Q: Which surface does this nanobody cover on its target, a DUF3343 domain-containing protein from Eubacteriales?

The target sequence is: MAEETHTRRNFLRRDRENRCFMTFPNTTEAIKMEACCHAAGLPGRLVPVPGEITAGCGLAWMAERSWREEMEKLAENSRVIYEAVYEN

The starting nanobody is: QVQLVESGGGLVQAGDSLRLSCAASGLTVSNYYMGWFRQAPGREREFVASISPSGVTIYGTDSVKGRFAISRDNAKNTMYLQMNSLKPEDTAVYYCAAKEVREYGPSERYWGQGTQVTVSS

A model of the two together, with the target as the first chain:
């Protein structure tokens, strides 16, 4: 009975702590990645690059960490130029 | 309960073709990120191909992309991997996988038991 509430709460905490961010050399590549992800149905969104991460543009593609492999493969298959993927 | 059952593996010669099938129950294949992975003895599992709910396909390497084709038949709730121009390095156990699309929280992956593909030179 309380197990569902605890599971939901842990889910939300883990989601904040289990994110990954793909960075790009310029805004054109960031927008291209967003378009590719929307077309492929990959969850995620563009966000301002977190704090002390150095990137070529100020936008990163953010998703839950378990999607990292799919993000990288989609970018590579779609010829999106990205710099790095960071996990927090 | 979700079940993914692979079939269509076997022993073939280099240059041959095979078509793998993944029959799903307990989920609708068009609602999941469906994929194929493979594992050769002593090696880590390798991503081969995936197909998104919207039908977008992704391949693991340029070698696979030019030779393999992932598809699905929604009426049969089945995913396929057409493998052409097979090479000995394609020898592996091939696994069907399904991943739920979630906006937040962990997205779990379901696995089949695998089907052996052996390519002799």
């Amino acid at each position: 009975m309380a197990e569902e509430t605890h599971t939901r709460r842990n889910f939300l905490r883990r989601d904040r702590e289990n994110r990954c961010f793909m960075t790009f050399p310029n805004t054109t590549e960031a927008i291209k990645m967003e378009a590719c992800c929307h077309a492929a149905g990959l969850p995620g969104r563009l966000v301002p690059v977190p704090g002390e991460i150095t990137a070529g543009c100020g936008l990163a593609w953010m998703a839950e960490r378990s999607w990292r492999e799919e993000m990288e493969k989609l970018a590579e298959n779609s010829r999106v130029i990205y710099e790095a993927v960071y996990e927090n | 309960q979700v079940q993914l059952v692979e079939s269509g593996g076997g022993l073939v010669q280099a240059g041959d073709s095979l078509r793998l099938s993944c029959a799903a129950s307990g989920l609708t294949v068009s609602n999941y990120y469906m994929g194929w992975f493979r594992q050769a003895p002593g090696r880590e599992r390798e991503f081969v191909a995936s197909i998104s709910p919207s039908g977008v396909t992704i391949y693991g390497t340029d070698s696979v992309k030019g030779r393999f084709a992932i598809s699905r038949d929604n009426a049969k709730n089945t995913m396929y991997l057409q493998m052409n121009s097979l090479k000995p390095e394609d020898t592996a156990v091939y696994y069907c996988a399904a991943k739920e699309v979630r906006e937040y929280g962990p997205s779990e992956r379901y696995w089949g038991q695998g089907t052996q593909v052996t390519v002799s030179s």

A: It covers a mostly helical surface, including target residues Ser66 to Asn77 and the turn from helix to loop at Ala39 to Leu42. Numbering is sequential along each chain, not by an antibody scheme. Structures and binding changes alike come from a model's assessment of the interface, not from measurement.

Q: What does I58P do in the binder's CDR2?

A: It is predicted to be very damaging. Ile58 rests against target Lys73, Leu74 and Asn77, whereas the variant cannot be placed reliably. Proline may distort the backbone supporting this contact.

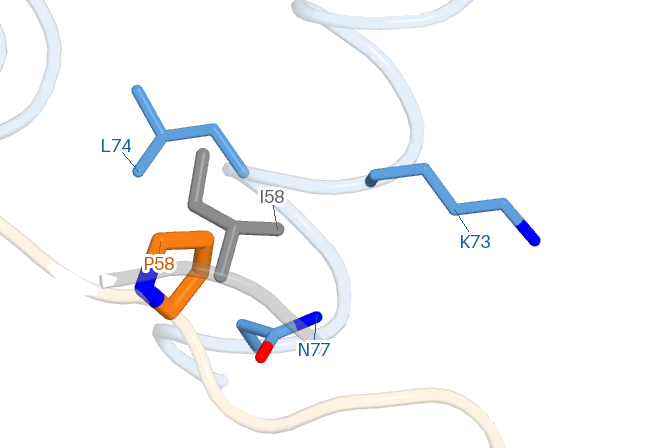
I58P is overlaid on the earlier pose near target Lys73, Leu74 and Asn77, with the old side chain gray, the new one orange and target residues blue. Only one of the repeated predictions is pictured each time, with dashes for its possible hydrogen bonds; a bond that most other predictions lack is treated as absent in the text.

Q: And Y33A, in CDR1?

A: Predicted binding is weaker. Tyr33 lies against target Leu42 and Trp67, and with alanine the binding mode is uncertain. A methyl group is probably too small to cover this hydrophobic patch.

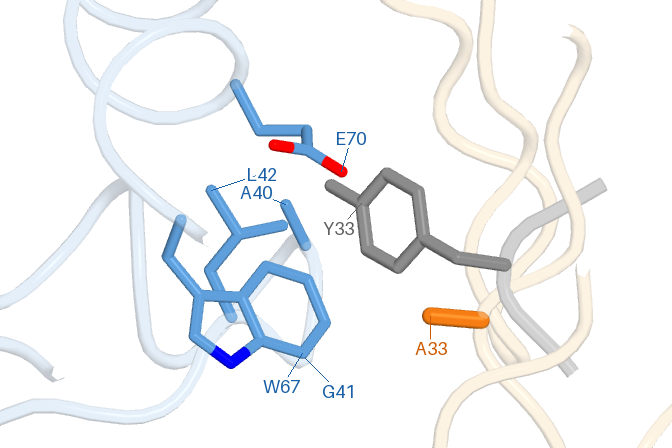
Y33A is shown with target Leu42, Trp67 and Glu70.

Q: What about G105D, in CDR3?

A: It is predicted to be strongly deleterious. The Gly105 backbone hydrogen-bonds to target Asp15, so an acid here might crowd or repel that partner, although the variant gives no dependable structure.

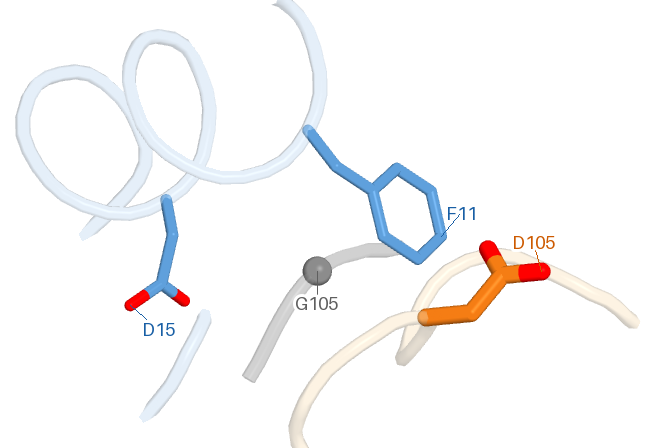
G105D is overlaid on the earlier pose near target Phe11 and Asp15.

Q: How does P53Y fare in CDR2?

A: It is predicted to be neutral, and the starting design stays. Pro53 grazes target Ala40, while tyrosine leans on target Gly41. Binder Ser52 loses its packing against Ala40, perhaps cancelling the gain.

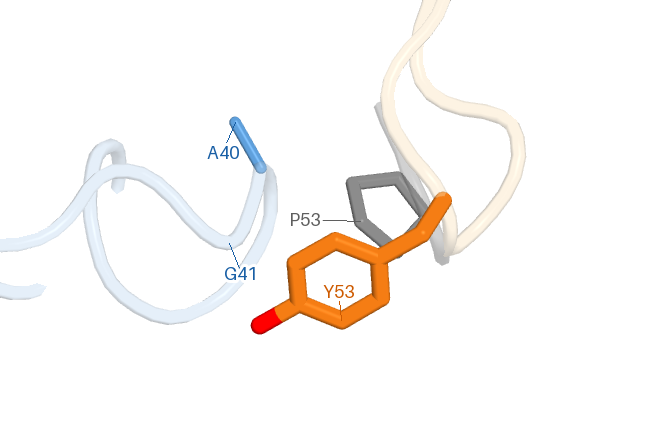
P53Y is shown with target Ala40 and Gly41.

Q: What happens with I58V?

A: This variant is predicted to bind more tightly and becomes the best design so far. Valine, also branched and hydrophobic but one carbon smaller, meets the same target residues, Lys73, Leu74 and Asn77. The contacts do not explain the gain.

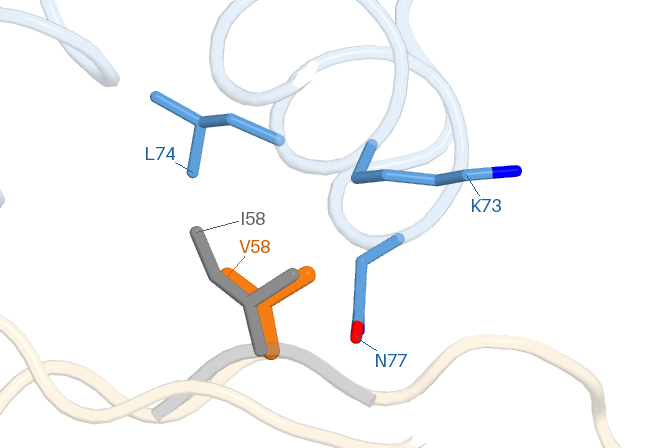
I58V is shown with target Lys73, Leu74 and Asn77.

Q: What if Y33F is combined with V101I, G105S and S107F in CDR3?

A: Predicted binding is much weaker. Beforehand, binder Tyr33, Val101 and Ser107 all touch target Trp67, with Ser107 also hydrogen-bonding to it, and Gly105 bonds to target Asp15. The variant has no clear placement. Crowding around the tryptophan is plausible, but no substitution can be singled out.

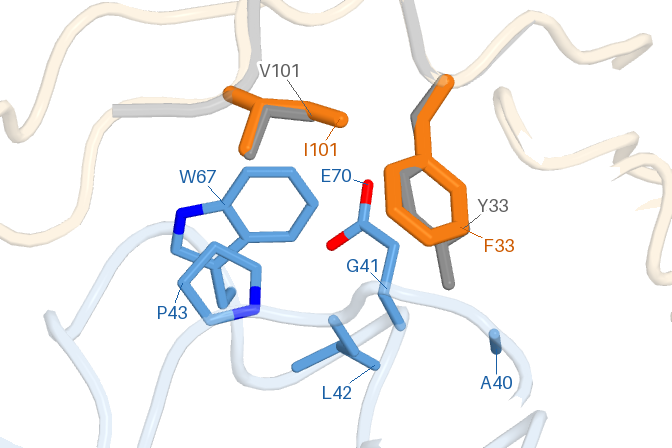
Y33F and V101I are overlaid on the earlier pose near target Leu42, Pro43 and Trp67.

Q: And V58I together with V101A, E103S and P106S in CDR3?

A: This step is predicted to be very damaging. Val58 and Val101 both have hydrophobic partners, the latter target Pro43 and Trp67. Binder Glu103 has no steady contact, and Pro106 only brushes target Glu64 and Ser66. Shortening Val101 might uncover the tryptophan, but without a reliable complex the cause stays open.

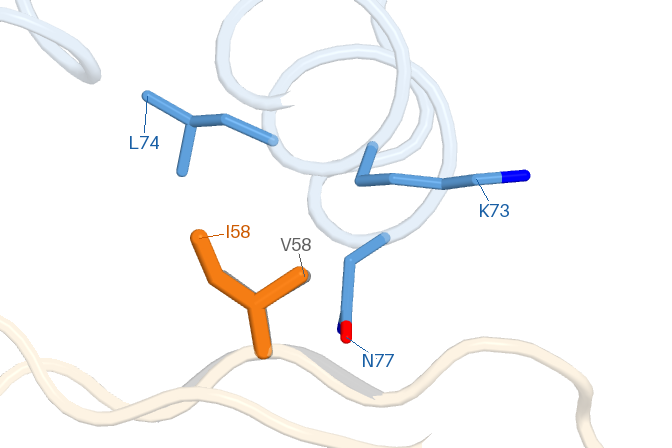
V58I is overlaid on the earlier pose near target Lys73, Leu74 and Asn77.

Q: What does Y33L do to the design carrying I58V?

A: It is predicted to be advantageous and is carried forward. In that design, Tyr33 hydrogen-bonds to the target's Ala40 backbone and touches its Leu42, Trp67 and Glu70. Leucine keeps only Trp67 and Glu70. Binder Lys99 also loses some contact with target Ser66, and binder Val101 leaves target Pro43. These losses do not explain the gain, though leucine may fit beside the tryptophan more easily than tyrosine while supplying bulk that alanine lacks.

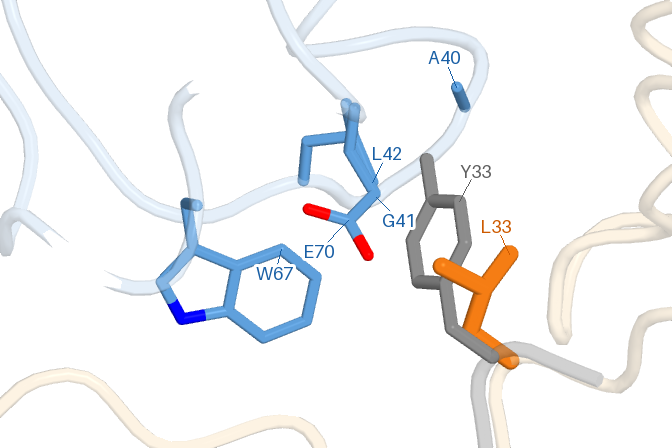
Y33L is shown with target Ala40, Leu42, Trp67 and Glu70.

Q: How about L33I, V56N, S107Y and R109M, spread over all three CDRs?

A: Together they are predicted to be highly deleterious. Binder Leu33 and Ser107 normally touch target Trp67, Val56 covers target Ala40, and Arg109 forms a salt bridge with target Glu70. No trustworthy arrangement emerges afterwards. Methionine cannot keep the bridge and tyrosine may be too bulky, but their effects are not separated.

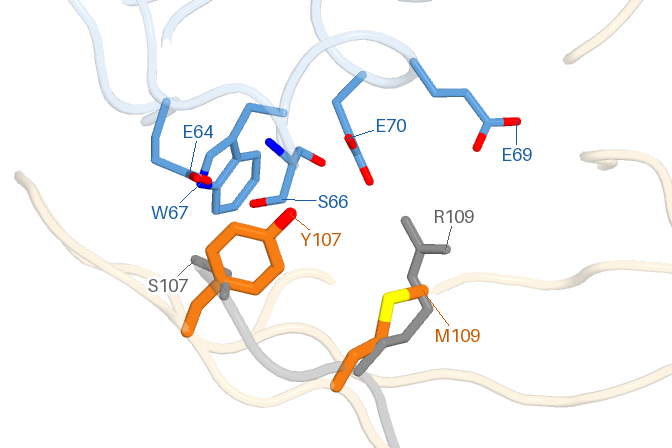
S107Y and R109M are overlaid on the earlier pose near target Ser66, Trp67 and Glu70.

Q: What about K99N, in CDR3?

A: The variant is predicted to bind far more weakly. Lys99 hydrogen-bonds to the target's Ser66 backbone, lies along its Trp67 and Glu70, and forms a salt bridge with that glutamate. Asparagine leaves the binding mode unresolved, probably because it lacks both reach and charge.

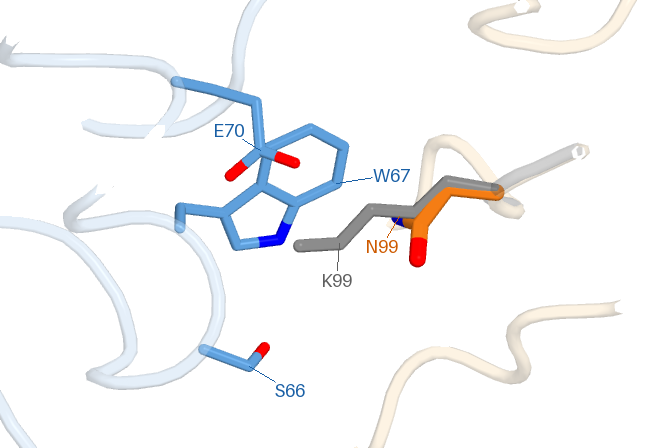
K99N is overlaid on the earlier pose near target Ser66, Trp67 and Glu70.

Q: What comes of M34P in CDR1, S54A and V58I in CDR2, and P106S in CDR3?

A: Predicted binding is stronger, making this the best design so far. Ser54 hydrogen-bonds to the target's Ala39 backbone, whereas Ala54 nestles against target Ala40 and bonds to it backbone to backbone. The restored Ile58 keeps target Lys73 and Leu74 and trades Asn77 for Glu70. Before and after, binder position 34 has no steady contact and position 106 only skims target Glu64 and Ser66.

Elsewhere, binder Pro53 gains target Gly41 and Trp67, while binder Leu33 loses target Glu70. CDR2 may sit more snugly, but the credit belongs to the whole set.

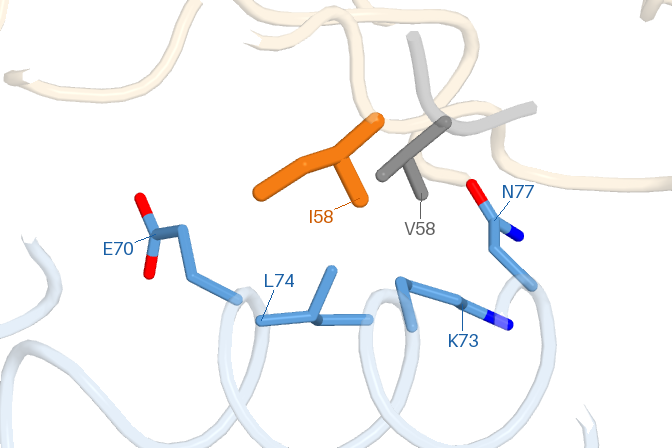
V58I is shown with target Glu70, Lys73, Leu74 and Asn77.

Q: What does Y59T do in CDR2?

A: It is predicted to be very damaging. Threonine keeps Tyr59's backbone hydrogen bond to target Asn77 and adds one from its side chain, while binder Pro53 loses target Trp67. That hardly explains so large a drop, but it shows that an extra hydrogen bond need not help.

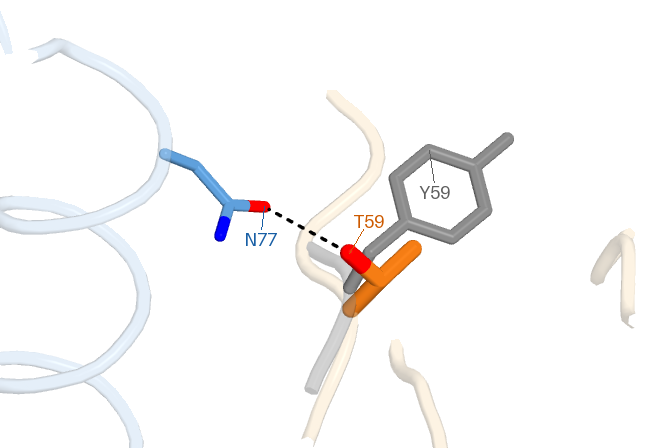
Y59T is shown with target Asn77.

Q: And S52D, P53T and Y59F in CDR2, with S107D?

A: Predicted binding is far weaker. Ser52 hydrogen-bonds to the target's Ala40 backbone, Pro53 touches target Gly41 and Trp67, Tyr59 bonds to target Asn77, and Ser107 bonds to target Ser66 and Trp67. The variant cannot be positioned with confidence. Burying charges where small serines sit may be costly, though no substitution is isolated.

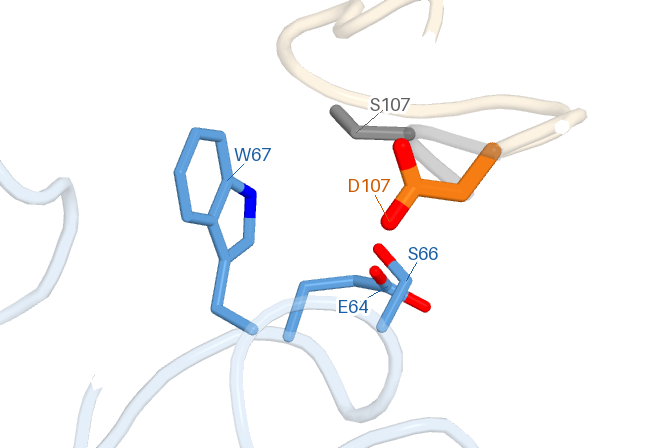
S107D is overlaid on the earlier pose near target Glu64, Ser66 and Trp67.

Q: How does A54P fare?

A: It is predicted to be strongly deleterious. Proline touches target Ala40 and Gly41 but loses alanine's backbone hydrogen bond to Ala40, plausibly because it has no amide hydrogen. Binder Pro53 comes away from target Gly41 and Trp67, and new contacts elsewhere, such as binder Val101 with target Pro43, apparently do not compensate.

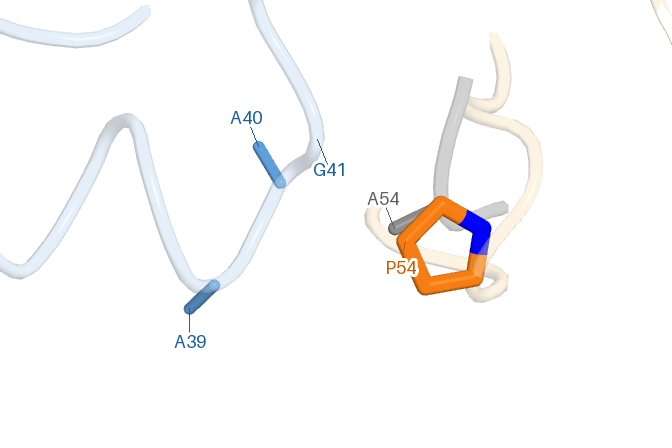
A54P is shown with target Ala39, Ala40 and Gly41.

Q: What about G105R?

A: This variant is predicted to bind much more weakly. Gly105 now lightly touches target Phe11, Asp15 and Glu64, and arginine merely grazes the two acids. Packing is lost between binder Lys99 and target Glu70, and between binder Ser107 and target Trp67, though Lys99 gains some on target Ser66. Since aspartate also fares poorly, glycine's size or flexibility may matter more than charge.

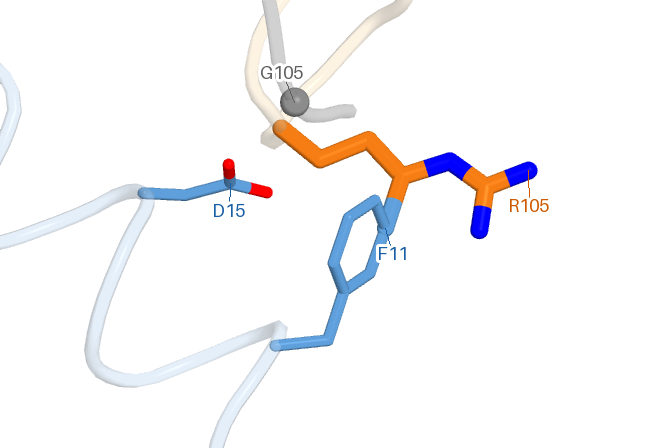
G105R is shown with target Phe11 and Asp15.

Q: And V56Q, Y59S, K99N and G105I together?

A: The step is predicted to be very damaging. It alters Val56 beside target Ala40, Tyr59 beside target Asn77, Lys99 at target Glu70 and Gly105 near target Asp15, leaving no convincing complex. K99N might suffice, given its effect alone, but the others may contribute.

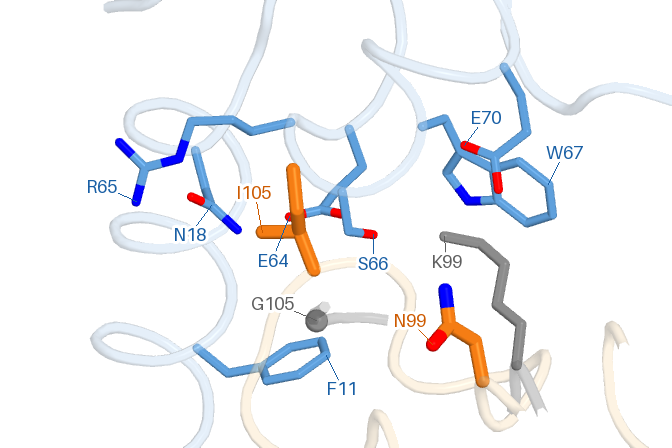
K99N and G105I are overlaid on the earlier pose near target Phe11, Ser66, Trp67 and Glu70.

Q: Which design is best overall?

A: It carries Y33L, M34P, S54A and P106S, with position 58 back to isoleucine. Its modelled interface is confident, and predicted binding is much stronger than at the start.

Its sequence is: QVQLVESGGGLVQAGDSLRLSCAASGLTVSNYLPGWFRQAPGREREFVASISPAGVTIYGTDSVKGRFAISRDNAKNTMYLQMNSLKPEDTAVYYCAAKEVREYGSSERYWGQGTQVTVSS

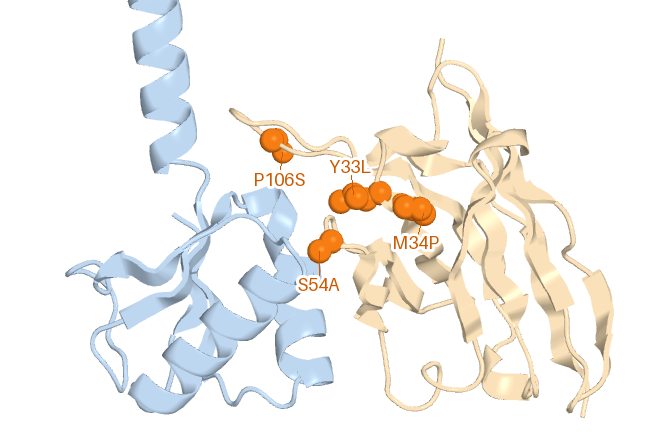
The final complex has the target pale blue, the binder pale orange and the side chains that differ from the start as orange spheres.

Q: What does this target want from a binder?

A: The predictions favor modest side chains around target Trp67: the binder's nonpolar Leu33, Pro53 and Val101, and its hydrogen-bonding Ser107. They favor long, positive side chains facing the target's acids, with binder Lys99 pairing with Glu70, and Arg109 with Glu69 and Glu70. In CDR2, small Ser52 and Ala54 bond to the target's Ala40 backbone, a branched hydrophobic residue at 58 covers target Lys73 and Leu74, and tyrosine is preferred to threonine at 59.

In the binder, they argue against proline at 54 or 58, alanine at 33, asparagine at 99, and either aspartate or arginine in place of Gly105.